# Side-chain changes in a minibinder against carboxymuconolactone decarboxylase

The target was a carboxymuconolactone decarboxylase from Actinomycetota. Its binding site was largely helical, with leucines, alanines, prolines and aromatic rings accompanied by several charged side chains.

Target sequence: MAERPTPVLDVLTQMTASSVETSNLDTHSLMLVRLAAMAAIGAPPASYLLSIGPAQDSGVTLEDVQDVLSAVAPIVGTSRVIAATGNIARALGFAIDLATELEQYDE

Starting minibinder, 92 residues: NLFGPGDSPEYVAFLTQIVREHAVIFKELDEEGASSKTEFRAINILGAYLFEVEDEDIWDSLFDLLLEEIKDYPRSYRRVKRGKRLAKRYRQ

In silico complex, binder last:
Amino acid sequence: MAERPTPVLDVLTQMTASSVETSNLDTHSLMLVRLAAMAAIGAPPASYLLSIGPAQDSGVTLEDVQDVLSAVAPIVGTSRVIAATGNIARALGFAIDLATELEQYDE
Amino acid sequence: NLFGPGDSPEYVAFLTQIVREHAVIFKELDEEGASSKTEFRAINILGAYLFEVEDEDIWDSLFDLLLEEIKDYPRSYRRVKRGKRLAKRYRQ
């Protein structure tokens, strides 16, 4: 039988399962740490978009996102937080509109 | 209008493979009767990979390759087509 040729998706799935098992941080905390790191390095919208599914599964809310950005602002600086806010907003806008559109089709 | 290093032939070949892998996934999801939530994740990931393609003609061609591959899978086709339209609005 041929295996599914999805190497990137397979790696992401395995890493998520392993990180839950080997870390004392719960998945919610892991996602907040990753968000802070992405804001610090100036991650583009694509990085945030890839994180939306796992973040939702772990219970990350918009309030959590705002809290993380507020917490890191003195460290990373105002311009990095403004850029991160814009990049997150673009990723969320697409993801929210997609979820809304696809829910309507389930009928 | 190709600009060189942003959309290098190696990068486009990688993305073409990712698109082919997503076609397999969308066919399976259609056959399983998968929910919109499950397909949302696959479309979201595809959108993220293609989000950084600089040449609009290359971006369109990669999405259209996927749509052609799944045209006989109507639930997935409709969902991906909507995903393409939304992704186009959110580019840049």

All structures and outcomes were computed rather than measured, so every effect on binding is a prediction. Each variant was made from, and compared with, the best design up to that point, called the parent.

## 1. Q92E

Gln92, at the binder's C-terminus, grazed target Arg90. Calculations indicated that Q92E was roughly neutral toward complex formation. Glu92 made no lasting target contact despite the nearby positive charge, perhaps because a chain end is too mobile to hold a salt bridge. The parent was kept.

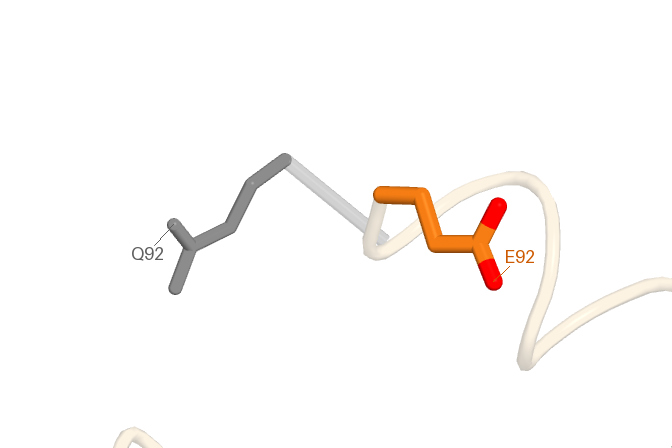
Close-up of Q92E with the old binder laid onto the new pose, the old side chain gray and the new one orange; target residues, blue in other close-ups, are too distant to be drawn. Each close-up shows one of several predicted models, with close polar atoms joined by dashes; the discussion ignores those that don't recur across predictions.

## 2. E28D

Glu28, in binder helix 1, lay against target Arg4 and formed a salt bridge with it. Versus the parent, E28D was predicted to bind about equally well and was not adopted. The shorter aspartate kept the charge but lost the contact, suggesting that this ion pair contributed little.

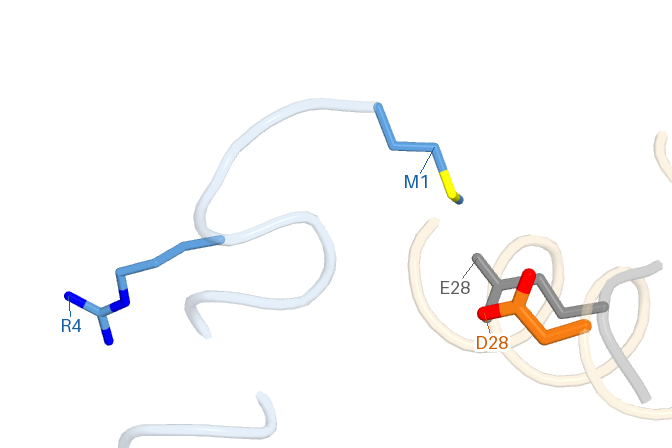
E28D with target Met1 and Arg4.

## 3. R41E

R41E reversed the charge of a residue in binder helix 2 that formed a salt bridge with target Asp57. Predicted binding moved in neither direction, and the parent stood. Glu41 had no stable target partner, while binder Arg79 gained contact with target Tyr105. The bridge appeared dispensable, as ion pairs exposed to water often are.

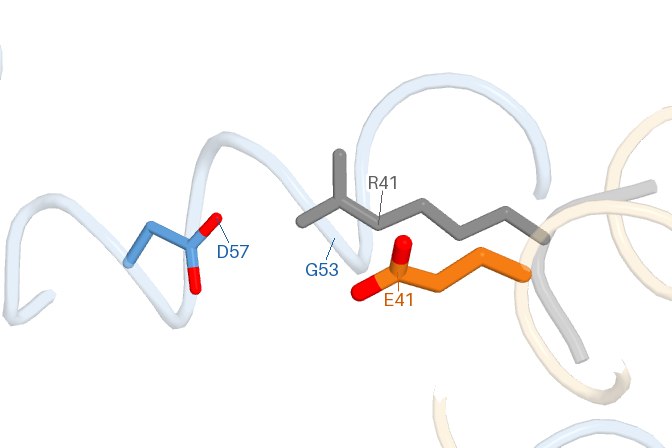
R41E with target Gly53 and Asp57.

## 4. S35N

Ser35, in a binder loop, made only glancing contact with target Asp106. The S35N variant was modelled to associate about as readily as the parent and was set aside. Asn35 remained just as peripheral. Elsewhere, binder Ile18 lost contact with target Val8, and binder Phe51 with target Pro45 and Ala46, at no evident cost.

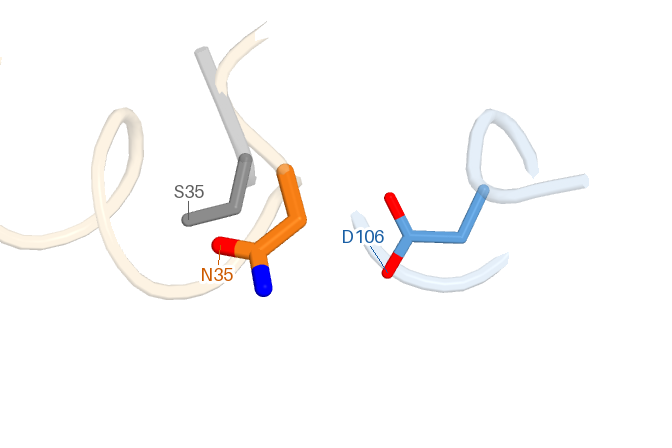
S35N with target Asp106.

## 5. R78Y

Arg78, in binder helix 4, brushed target Tyr105. R78Y yielded a binder expected to grip the target about as firmly as the parent. Tyr78 did rest against Tyr105, but this added aromatic contact apparently offered no net benefit, and the change was not retained.

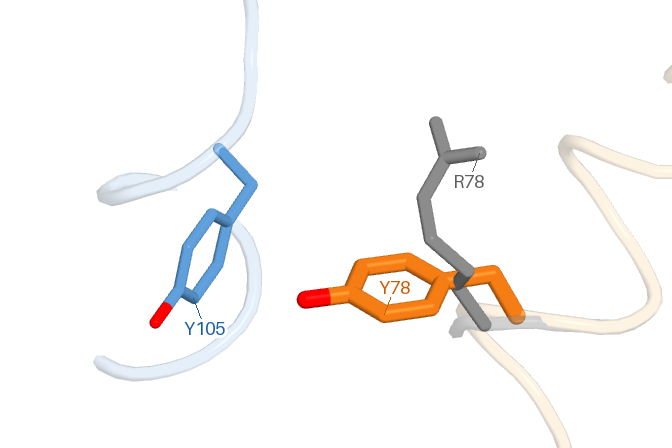
R78Y with target Tyr105.

## 6. I45L

Ile45, in binder helix 2, sat against target Leu50. Calculations indicated that I45L neither favored nor disfavored complex formation, so isoleucine stayed. Leu45 scarcely reached Leu50, suggesting that a close fit was not critical between these similarly sized hydrophobic residues.

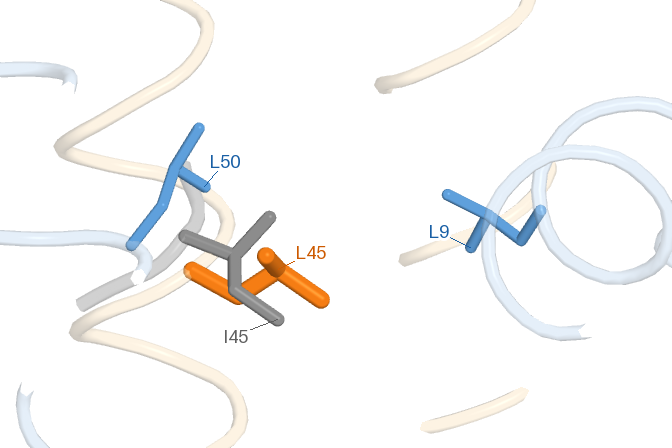
I45L with target Leu9 and Leu50.

## 7. F40A

F40A removed an aromatic ring from binder helix 2 that contacted target Ala95, Leu98 and Ala99. Versus the parent, the variant was predicted to bind far better, and it became the new parent.

Ala40 touched only Leu98. Binder Arg82 gained contact with target Leu102, whereas binder Ser36 lost its hydrogen bonds to target Asp106 and binder Phe51 lost contact with target Pro45. These contacts alone did not explain so large a gain. Possibly the ring was too bulky for the space facing the target helix, and a methyl group let the surfaces settle together with less strain.

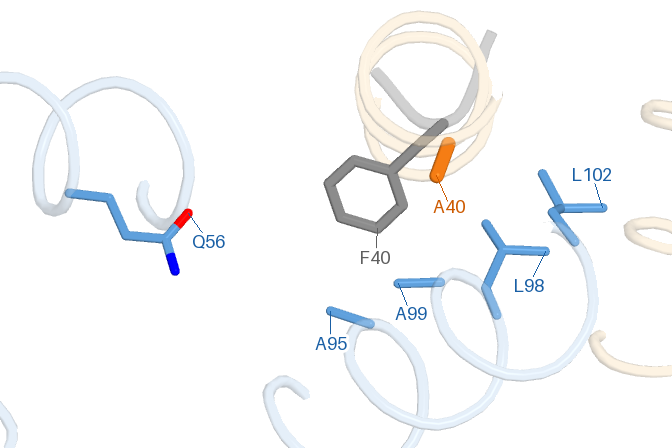
F40A with target Gln56, Ala95, Leu98, Ala99 and Leu102.

## 8. R82I

In the F40A parent, Arg82 of binder helix 4 lay against target Leu102 and Tyr105. With R82I, predicted binding moved upward, and the change was carried forward.

Ile82 kept those neighbors and added target Glu101. Nearby, binder Leu86 gained contact with Glu101 and binder Tyr90 with target Asp97, while binder Phe51 exchanged target Leu49 and Phe94 for Pro45. A compact hydrophobic side chain probably suited the leucine and tyrosine surface better than a flexible, charged one that is costly to remove from water.

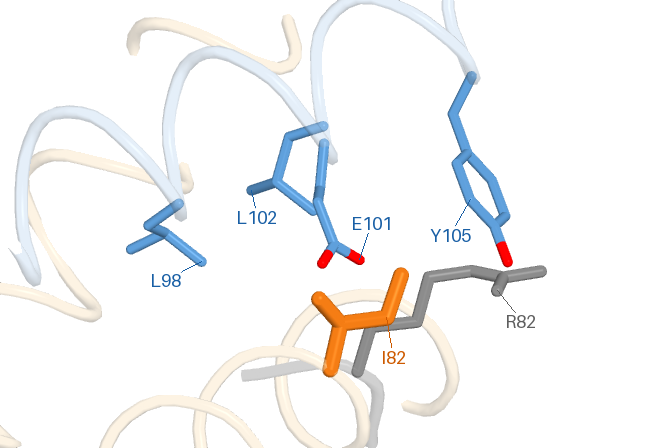
R82I with target Leu98, Glu101, Leu102 and Tyr105.

## 9. R79I

Arg79, a turn earlier in binder helix 4, contacted target Leu102 and formed a salt bridge with target Asp106. The R79I variant was modelled to associate far less readily than the parent and was discarded.

Ile79 still touched Leu102, and binder Arg75 took over the bridge to Asp106. Contacts were lost between binder Asn44 and target Ala95 and between binder Tyr49 and target Leu50, although binder Phe51 gained target Ala46 and Leu49. A β-branched side chain with no polar tip may have fitted poorly here and disturbed how the binder sat.

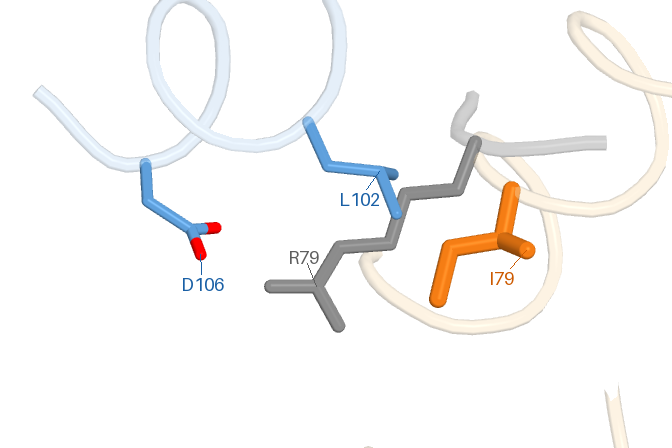
R79I with target Leu102 and Asp106.

## 10. F51W

Phe51, at the end of binder helix 2, touched target Pro45 and Arg90. F51W yielded a binder expected to grip the target more firmly, and it joined F40A and R82I in the parent.

Trp51 preserved those contacts and also reached target Ala46 and Leu49, while the backbone of binder Arg91 gained a hydrogen bond to target Arg90. The larger indole ring probably covered a mostly nonpolar patch that phenylalanine could only partly span.

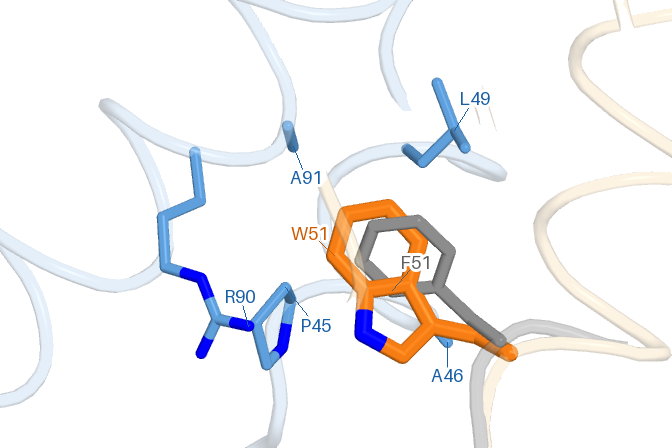
F51W with target Pro45, Ala46, Leu49, Arg90 and Ala91.

## 11. A48M

Ala48, in binder helix 2, nestled against target Ala46, Leu49 and Leu50. Calculations indicated that A48M disfavored complex formation, and alanine was kept. Met48 contacted Ala46 and Leu50 but no longer Leu49. The helices likely approached too closely here to accommodate a long side chain, even a hydrophobic one.

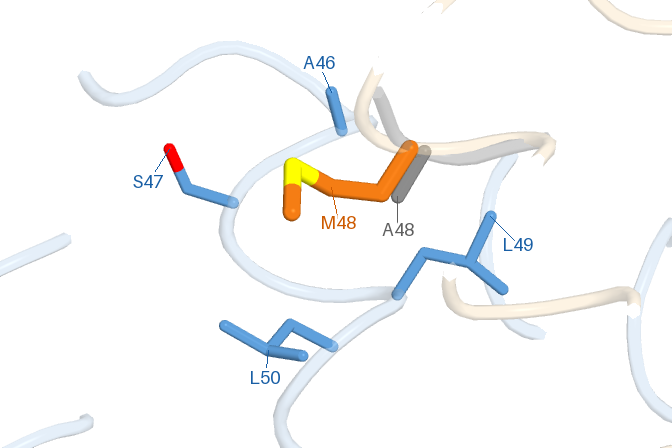
A48M with target Ala46, Ser47, Leu49 and Leu50.

## 12. Y90H

Tyr90, in binder helix 4, lay against target Gly93, Phe94 and Asp97. It hydrogen-bonded to Asp97, to the Gly93 backbone and, through its own backbone, to target Arg90. Versus the parent, Y90H was predicted to bind about equally well and was not adopted. His90 retained only the packing against Gly93 and Phe94 and the bond to Asp97, so a smaller polar ring seemed sufficient.

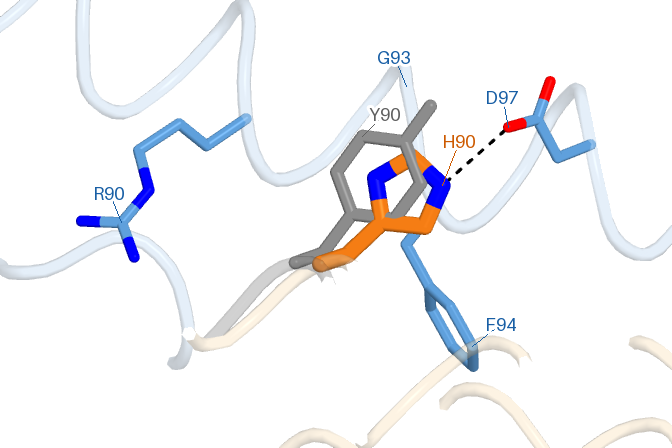
Y90H with target Arg90, Gly93, Phe94 and Asp97.

## 13. H22N

His22, in binder helix 1, rested on target Leu9. H22N left predicted binding essentially level, and the parent stood. Asn22 only skimmed Leu9, but binder Ile25 came into contact with that leucine and may have compensated.

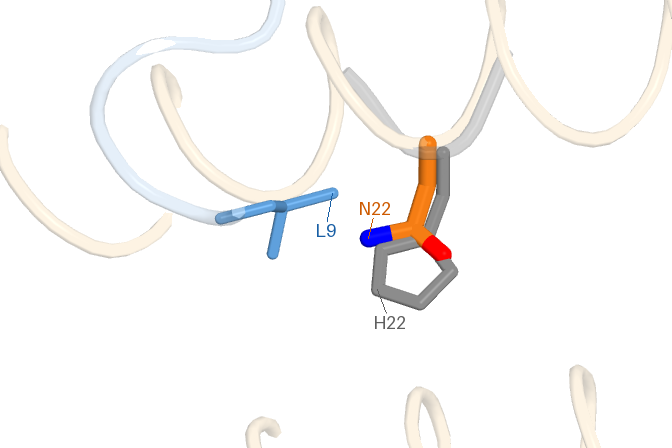
H22N with target Leu9.

## 14. S35N

S35N was tried again on the current parent, in which the loop residue Ser35 had no persistent target contact. The variant was modelled to associate about as readily as the parent and was not retained. Asn35 grazed target Asp106, consistent with a position at the margin of the interface.

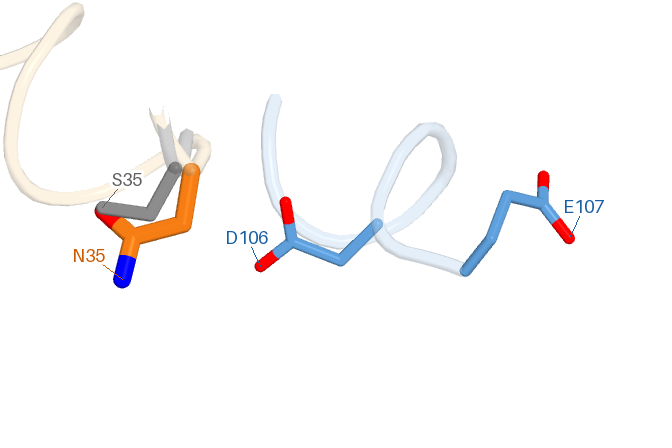
S35N with target Asp106 and Glu107.

## 15. R79Y

In the current parent, Arg79 of binder helix 4 contacted target Leu102 without a steady salt bridge. R79Y yielded a binder expected to hold the target about as firmly, and arginine stayed. Tyr79 also lay against Leu102. Because isoleucine had kept that contact too, the difference plausibly lay elsewhere: arginine and tyrosine are both long, polar at the tip and unbranched at the β-carbon.

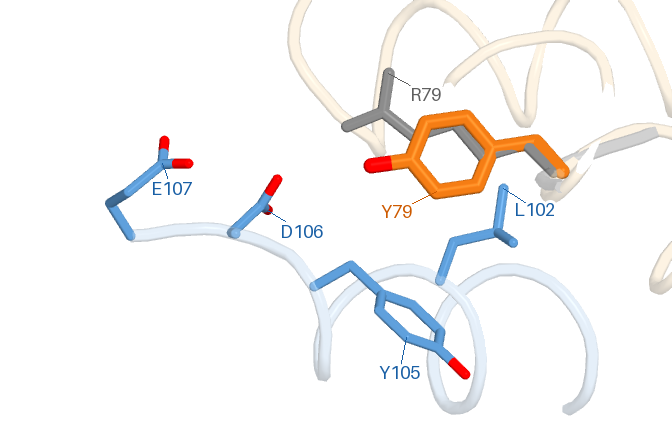
R79Y with target Leu102, Tyr105, Asp106 and Glu107.

## 16. Q92R

The binder's terminal Gln92 now formed a hydrogen bond through its backbone to target Arg90. Calculations indicated that Q92R had little effect on complex formation, and the parent was kept. Arg92 made only slight contact with Arg90. Together with Q92E, this suggested that charge mattered little at this position.

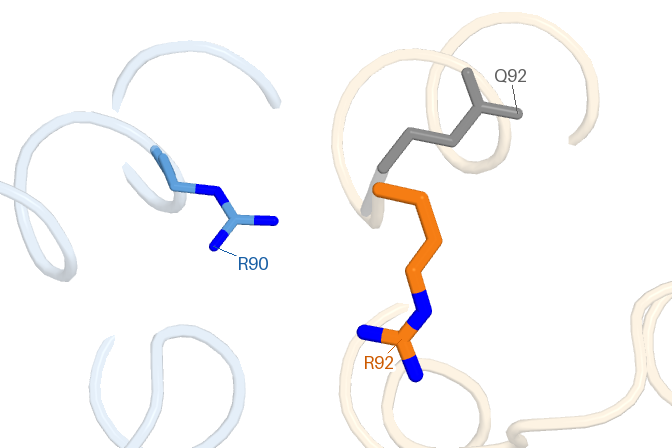
Q92R with target Arg90.

## 17. R89L

Arg89, in binder helix 4, formed a salt bridge with target Asp97. Versus the parent, R89L was predicted to bind about as well and was not carried forward. Leu89 had no lasting target contact, implying that this bridge was also expendable.

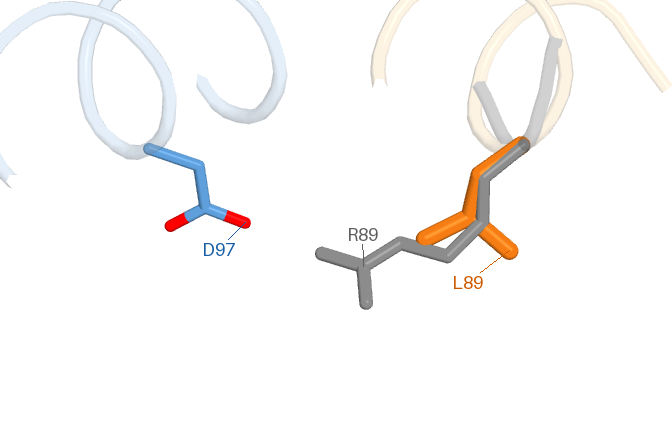
R89L with target Asp97.

## The best design and what the predictions favored

The best design was variant 10, which combined F40A, R82I and F51W and was predicted to bind far better than the starting minibinder.

Final sequence: NLFGPGDSPEYVAFLTQIVREHAVIFKELDEEGASSKTEARAINILGAYLWEVEDEDIWDSLFDLLLEEIKDYPRSYRRVKIGKRLAKRYRQ

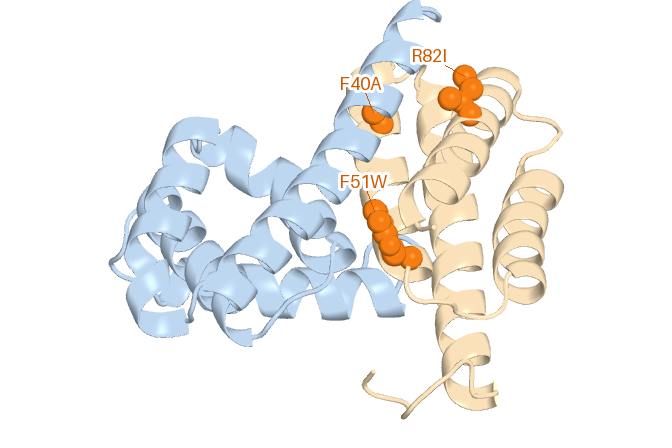
The whole final complex, with the target pale blue, the binder pale orange and the side chains that differ from the start as orange spheres.

The interface was modelled with confidence. On binder helix 1, Ile18, Glu21 and His22 met the target stretch from Thr6 to Leu9. On helix 2, Ala40 and Ile43 faced target Leu98, while Asn44, Ala48 and Trp51 gathered around target Leu49. On helix 4, Arg79, Ile82, Leu86 and Tyr90 followed the target surface from Gly93 to Tyr105.

The predictions favored nonpolar side chains sized to the available space: alanine at binder positions 40 and 48, a broad aromatic ring at 51 and a compact hydrophobic residue at 82. Position 79 accepted a long side chain with a polar end, either arginine or tyrosine, and position 90 accepted either tyrosine or histidine. The choices to avoid were phenylalanine at 40, methionine at 48 and isoleucine at 79. The salt bridges from binder positions 28, 41 and 89 could each be removed singly with little predicted effect, suggesting that this target rewarded a close fit more than it did those charge pairs.